# Fitting a minibinder to a Ralstonia DUF433 protein

The starting design was a 64-residue minibinder that lay with one β-strand along a strand of its target, a DUF433 domain-containing protein from Ralstonia. Every structure and effect on binding here was computed, and none was measured.

Target sequence: MLTVGKAVSAAEVAFMANLSDKEINRMVDEDVLPSALVVRDHGRRFAPLAAPFATFYFRSSEELTRAARVRVIATLTERLLDRPDRDAFLFLRSRVTKAKFDWSVSYSDVTVFLATYVREAAERAARVDQAARHIVEDPEILGGTPCFKGTRVPIANVLAALDAGMSVVELQASYPFLTQALLNDATVYAKARPRVGRPRRIAETLPGAQLVRSKVVRPARENA

Starting binder: MKKKKKKVIYVRYKLYKLKDGSYYNYFKVRFYDDDDDEKIWYVNEYTDEPLESIEIGGQRFKLN

Predicted starting complex, target first:
């Protein structure tokens, strides 16, 4: 049984699987995952193991029927659930690639091997964990907006500046703590754990704040 | 795959004074993306003094 505290969003599954959000949404709509890998809570959440199964599902679609792919996923899920160490598999913990476990399924005259998908997903899961060590969602800081640890600087601000063409060196003038490693962490974090929906309103985030200036600023004409 | 600079249409700026005397700077940035579609992006920053300017997309905007 999957606990809510370890389940991840569809976006995090998409990142670990190296698939698009659209592909994950389609897999969810097709209901191909065993119930043991899905938790319904505040929306649909997943065991991290859903990620390598999703990659397998889409990358093998030209070779295997839907029914065959669903059967492979179900077979491997049933195989792991009787193990005392099943949580390492469900949550793609680093030791999952070292465990003695048969990631193969024989189906008619075909043998399917998922070990590579699992290793790749576990590596990407570790990247998310690494990123999460340096980015904090504190309810008392901008309503839980993801910020670089130890600062009040939202990762979204820095990523938008990069997307707009600012260099790392230029950013470091305003944010001396930034490194390329932190920017990589912010990129991974934003992909795996996007802030969905409209940003929180100021009144919800900062009760008692007083508006002291409001203006619209337009681009100046270059050398005009 | 080409990388294009975002073209800022305008920045809506709001400055809030907080109970501890610090400031909250709120920006709503309207811009054209790489496909010339209009998009909105929200930016915010805490400061000890009001910001004088902000740089977005290689352009500097005066806020005072």
């Amino acid at each position: 049984m999957l606990t809510v505290g370890k389940a991840v969003s569809a976006a995090e599954v998409a990142f670990m699987a190296n698939l698009s959000d659209k592909e994950i949404n389609r897999m969810v709509d097709e209901d191909v995952l065993p119930s043991a890998l899905v938790v319904r809570d505040h929306g649909r959440r997943f065991a991290p193991l859903a990620a390598p199964f999703a990659t397998f599902y889409f990358r093998s679609s030209e070779e295997l029927t839907r029914a065959a792919r669903v059967r492979v996923i179900a077979t491997l899920t049933e195989r792991l659930l009787d193990r005392p160490d099943r949580d390492a598999f469900l949550f793609l913990r680093s030791r999952v690639t070292k465990a003695k476990f048969d990631w193969s399924v024989s189906y008619s005259d075909v043998t399917v091997f998922l070990a590579t998908y699992v290793r790749e997903a576990a590596e990407r899961a570790a990247r998310v964990d690494q990123a999460a060590r340096h980015i904090v969602e504190d309810p008392e800081i901008l309503g839980g907006t993801p910020c670089f640890k130890g600062t009040r600087v939202p990762i979204a601000n820095v990523l938008a500046a990069l997307d707009a063409g600012m260099s790392v060196v230029e950013l470091q003038a305003s944010y001396p703590f930034l490194t390329q490693a932190l920017l990589n962490d912010a990129t991974v974090y934003a992909k795996a754990r996007p802030r969905v929906g409209r940003p929180r309103r100021i009144a919800e985030t900062l009760p008692g704040a007083q508006l002291v200036r409001s203006k619209v600023v337009r681009p100046a004409r270059e050398n005009a | 795959m080409k990388k294009k600079k975002k073209k800022v249409i305008y920045v809506r700026y709001k400055l809030y004074k907080l109970k501890d005397g610090s400031y909250y700077n709120y920006f709503k940035v309207r811009f054209y993306d790489d496909d010339d579609d209009e998009k909105i992006w929200y930016v915010n920053e805490y400061t000890d003094e009001p910001l004088e300017s902000i740089e977005i997309g290689g352009q500097r905007f005066k806020l005072n």

The binder's first strand made backbone hydrogen bonds along the target stretch from Gln210 to Val217. Its third strand reached a neighboring surface around target Leu142, Arg152 and Asn157, while binder Phe61 covered target Val217, Arg218 and Pro219. Each step edited the best binder so far, the incumbent.

## The third strand and its surroundings

Step 1 paired K17H with N44Y, which seemed to do nothing for predicted binding, so neither was kept. Binder His17 preserved the backbone hydrogen bond to target Gln210, a bond that needs no particular side chain. Binder Tyr44 still bonded to target Asn157 but left Leu142.

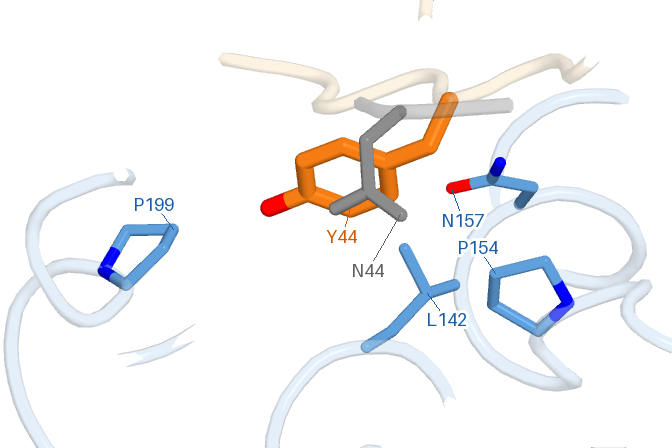
N44Y, with the old side chain gray, the new one orange, and target Leu142, Pro154, Asn157 and Pro199 blue. Each close-up shows one of several predicted models, with close polar atoms joined by dashes; the text follows the consensus of the predictions, so the two can differ.

In step 2, W41F and N44L left the modelled association about level with that of the incumbent, which stayed. Binder Phe41 lost the tryptophan's contacts with target Ala156, Asn157 and Ala160, while binder Leu44 traded a hydrogen bond for contact with target Pro199. Losses and gains may have cancelled.

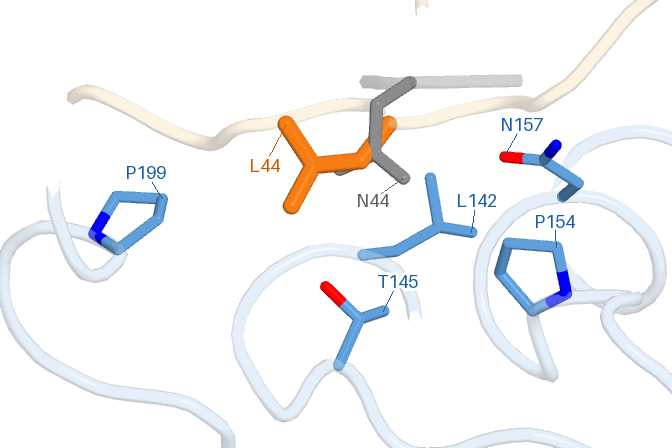
N44L among target Leu142, Thr145, Pro154, Asn157 and Pro199.

With V43M and Y46F, in step 3, the binder was predicted to grip better and became the incumbent. Binder Phe46 gave up the tyrosine's hydrogen bond to target Arg152, but stayed against that residue and Leu142 and added Leu206. Binder Met43 only grazed the target. A nonpolar ring plausibly suited those leucines, though neither edit was tested alone.

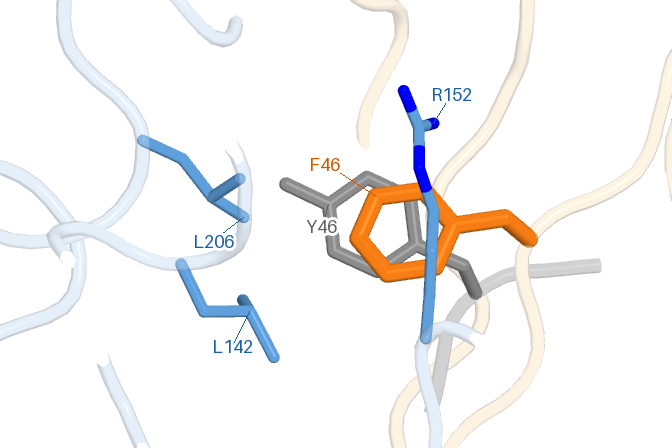
Y46F beside target Leu142, Arg152 and Leu206.

Once G57L was present, in step 4, the computed hold tightened, and the edit was carried forward. The binder's loop glycine had made no lasting contact, whereas leucine reached target Met166, probably adding useful hydrophobic burial. Binder Trp41 also settled against target Tyr175.

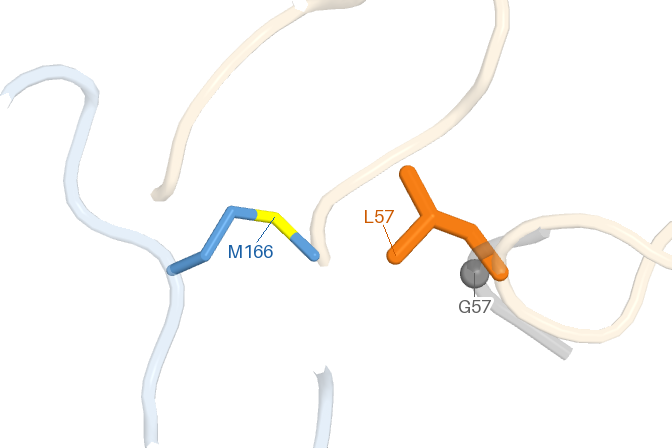
G57L beside target Met166.

Step 5 evaluated I9K with Y42E; predicted binding was stronger, and both were kept. These first- and third-strand positions only skimmed the target before and after, so their own contacts did not explain the gain. Elsewhere, binder Trp41 acquired a hydrogen bond to target Tyr175.

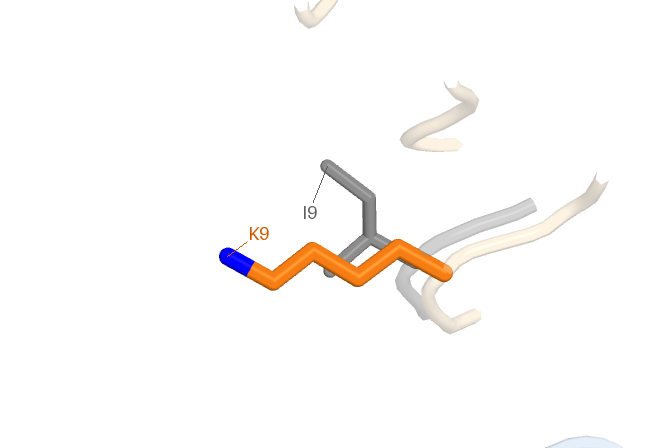
I9K, with no target residue near enough to draw.

## The helical face and the paired strand

In step 6, K6P, Y24L, W41F and K62D seemed to hurt predicted binding badly and were dropped. In the binder's early loop, Pro6 lost the lysine's salt bridge to target Glu170. Binder Leu24 withdrew from target Leu142 and Leu206, and binder Phe41 lost the hydrogen bond to target Tyr175, while position 62 remained peripheral. No single loss could take the blame.

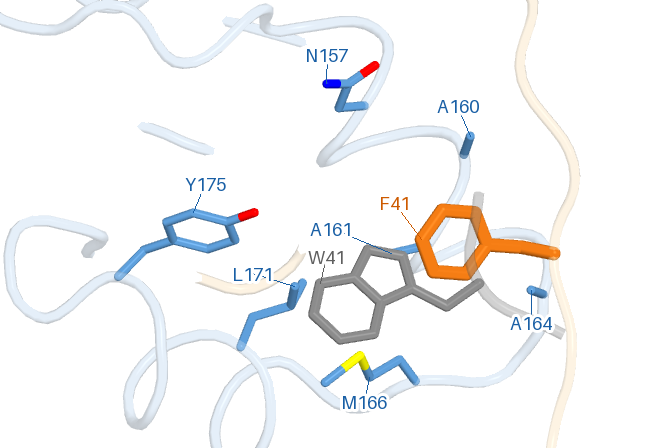
W41F near target Ala161, Ala164, Met166, Leu171 and Tyr175.

Relative to the incumbent, step 7's K6P and Y26H greatly weakened the modelled association and were discarded. Binder position 26, on the second strand, had no stable contact either way. Proline again removed the salt bridge to target Glu170 and the contact with Met166, making it the likelier cause.

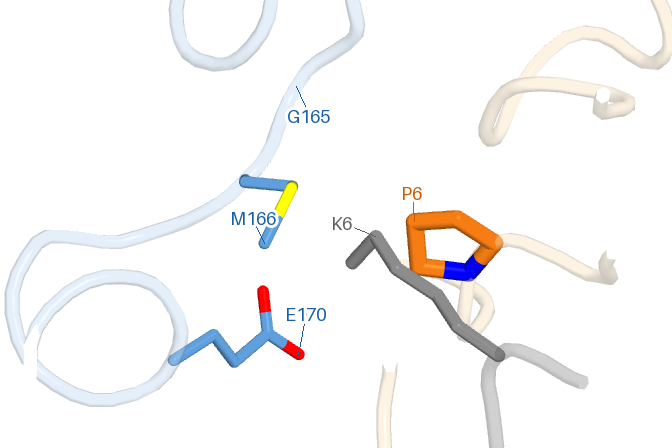
K6P beside target Gly165, Met166 and Glu170.

With V11L, R12N, L57Y and N64V, in step 8, the predicted grip was far worse, and the incumbent stood. Binder Leu11 and Val64 kept their backbone hydrogen bonds, and binder Tyr57 still met target Met166. However, binder Asn12 largely lost target Val216, and binder Trp41 slipped off target Leu171 and Ser174. Preserving the backbone bonds apparently was not enough.

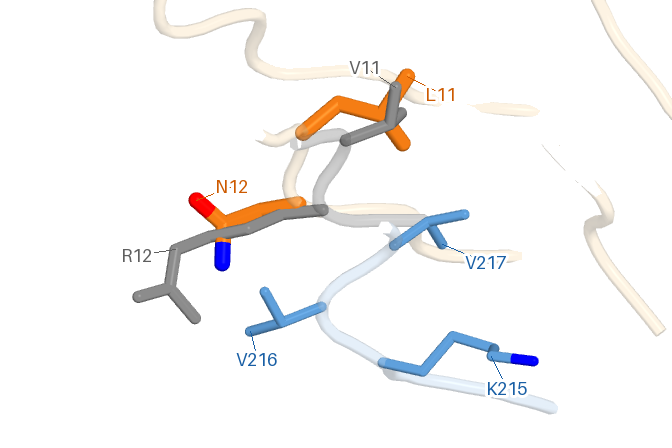
V11L and R12N along target Lys215, Val216 and Val217.

When step 9 introduced L18E, N44S, L57Y and F61M, the computed hold loosened sharply, so none survived. Binder Glu18 exchanged nonpolar contacts with target Leu206 and Ala209 for a salt bridge to Arg152. Binder Ser44 found new hydrogen bonds, Tyr57 shifted to target Ala164, and binder Met61 kept the phenylalanine's partners. Meanwhile, binder Lys6 left target Met166 and Glu170. The new polar bonds may not have repaid those losses.

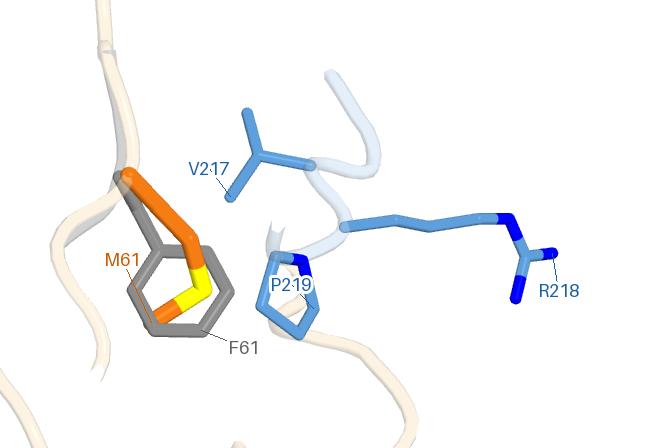
F61M by target Val217, Arg218 and Pro219, with the old binder laid onto the new pose.

Step 10 evaluated V8A and Y10I, which were predicted to bind much more weakly and were set aside. Binder position 8 stayed marginal. Binder Ile10 lost the tyrosine's contacts with target Val216 and Arg218 and took over the backbone bond to target Val217 from binder Val11, suggesting that the strand pairing had slipped locally.

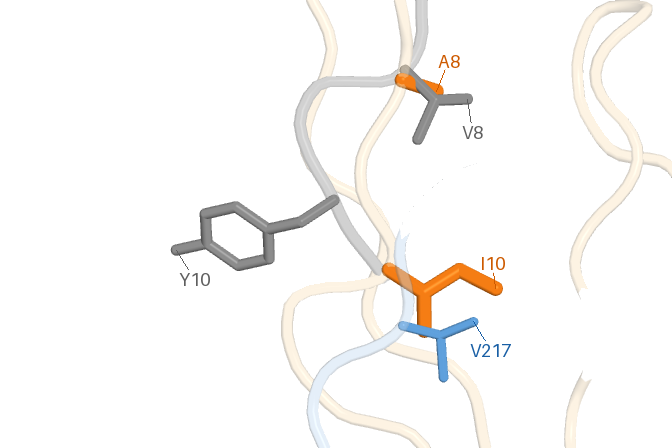
Y10I and V8A near target Val217, with the old binder laid onto the new pose.

Step 11's K39F and I40V seemed to hurt predicted binding and were not kept. On the third strand, binder Phe39 met target Ala164 just as lysine had, and binder Val40 lost an already faint contact. Binder Leu57 also came away from target Met166, a possible indirect cost.

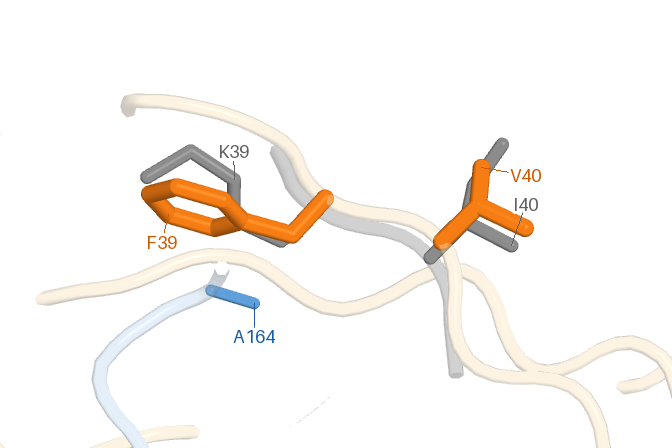
K39F and I40V beside target Ala164.

In step 12, D34K and N44I weakened the modelled association relative to the incumbent, which remained. The first edit removed a negative loop charge near target Glu170, ordinarily a benefit. Binder Ile44 traded a hydrogen bond with target Arg152 for contact with Pro154 and a backbone bond to Tyr175. Binder Trp41, though, lost its hold on that tyrosine, which may have offset any gain.

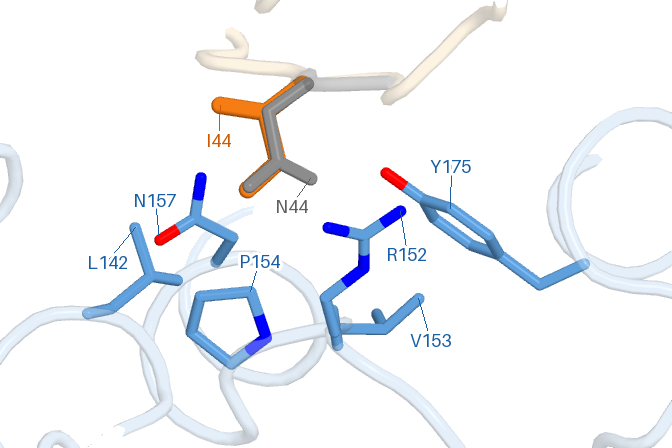
N44I among target Arg152, Pro154, Asn157 and Tyr175.

With K6I and K17Q, in step 13, the binder was expected to grip far worse, and both were dropped. Binder Gln17 kept the backbone bond to target Gln210. Binder Ile6 still touched target Met166 but could not pair with Glu170, suggesting that hydrophobic contact alone could not replace lysine.

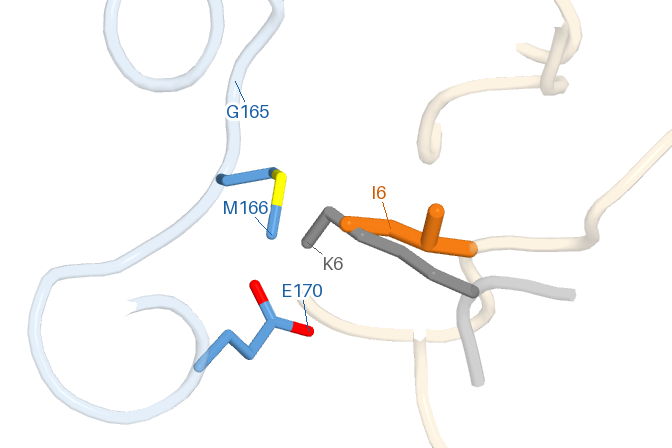
K6I beside target Gly165, Met166 and Glu170.

## Aromatic side chains across the sheet

With only Y26H present, in step 14, the computed hold stayed about the same, and the incumbent was retained. Neither ring engaged the target steadily. This strengthened the inference that K6P had caused the loss in step 7.

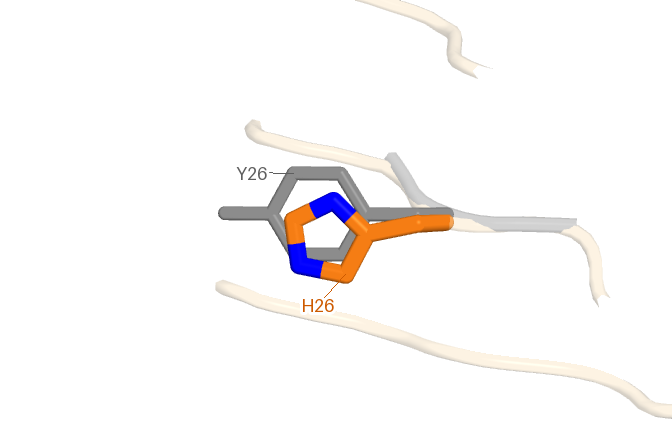
Y26H, with no target residue near enough to draw.

Step 15 evaluated Y16R and F46I; predicted binding was much weaker, and both were discarded. Binder Arg16 lost target Ile202, while binder Ile46 lost target Leu142 and Leu206. The two rings had probably covered this hydrophobic patch better than a charged chain and a smaller, branched one could.

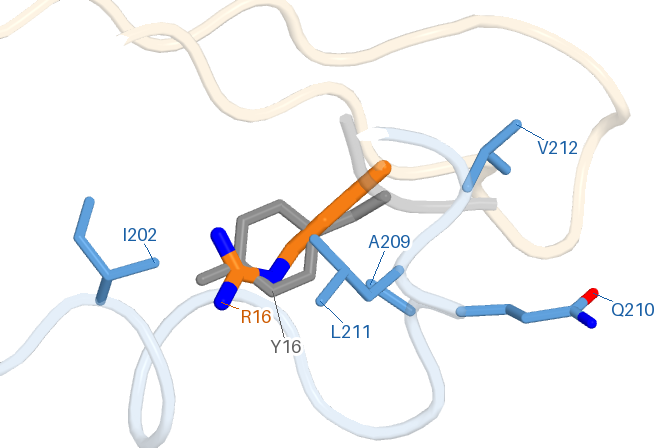
Y16R near target Ile202, Ala209, Gln210 and Leu211.

In step 16, K6P with W41F seemed to hurt predicted binding, so the incumbent stayed. Binder Pro6 lost target Met166 and Glu170 and only brushed Ala164. Binder Phe41 left target Tyr175 and lay against Ala160, Ala161, Ala164 and Met166. Earlier results made proline the suspect, although this pair did not isolate it.

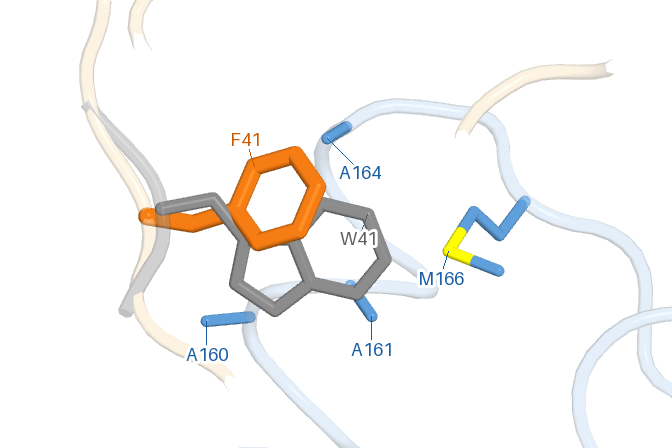
W41F by target Ala160, Ala161, Ala164 and Met166, with the old binder laid onto the new pose.

Step 17 combined Y26H, W41F, N44L and E55T, which strengthened the modelled association and gave a new incumbent. Binder Phe41 occupied the same alanine-rich surface as in step 16, a reasonable fit for a nonpolar ring. Binder Leu44 met target Pro154 and made a backbone bond to Tyr175, while binder His26 and Thr55 had little or no contact. Binder Lys6 gave up its salt bridge and bonded to the backbone of target Ala164, so that bridge was evidently dispensable here. W41F and N44L had been neutral in step 2, suggesting that any benefit from them depended on the surrounding sequence.

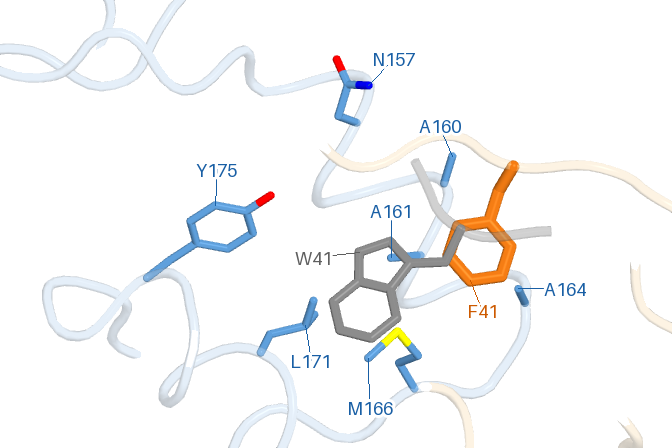
W41F near target Ala160, Ala161, Ala164, Met166 and Tyr175.

With F61V, in step 18, the predicted grip was worse, and the edit was rejected. On the binder's fifth strand, phenylalanine had spanned target Val217, Arg218 and Pro219. Valine reached only Val217 and was probably too short.

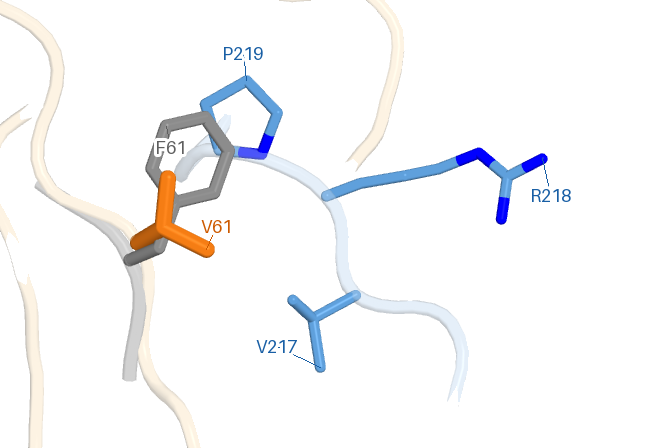
F61V by target Val217, Arg218 and Pro219, with the old binder laid onto the new pose.

## The whole interface

The best design came from step 17 and carried I9K, Y26H, W41F, Y42E, V43M, N44L, Y46F, E55T and G57L. It was predicted to bind far better than the start, with a confidently modelled interface.

Final binder: MKKKKKKVKYVRYKLYKLKDGSYYNHFKVRFYDDDDDEKIFEMLEFTDEPLESITILGQRFKLN

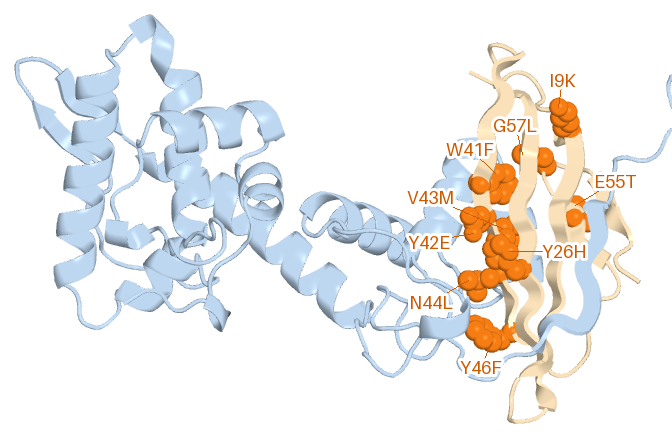
The final complex, with the target pale blue, the binder pale orange and side chains that differ from the start as orange spheres.

The predictions favored a first strand paired with target Gln210 through Val217, using the backbones of binder positions 11, 13, 15 and 17, with tyrosines retained at 10 and 16. They also favored nonpolar cover nearby: binder Phe46 on target Leu142 and Leu206, binder Leu57 on target Met166, and a large side chain such as binder Phe61 reaching target Pro219. Binder Phe41, Met43 and Leu44 suited the helical face and adjoining loops in combination, and position 6 did best as lysine, which could offer either a salt bridge or a hydrogen bond.

The edits to avoid, by these predictions, were proline or isoleucine at binder position 6, valine at 61, and combinations that stripped the rings from 10, 16, 24 or 46. The evidence was cleanest for binder Leu57 and Phe61, since edits at those positions were tested alone.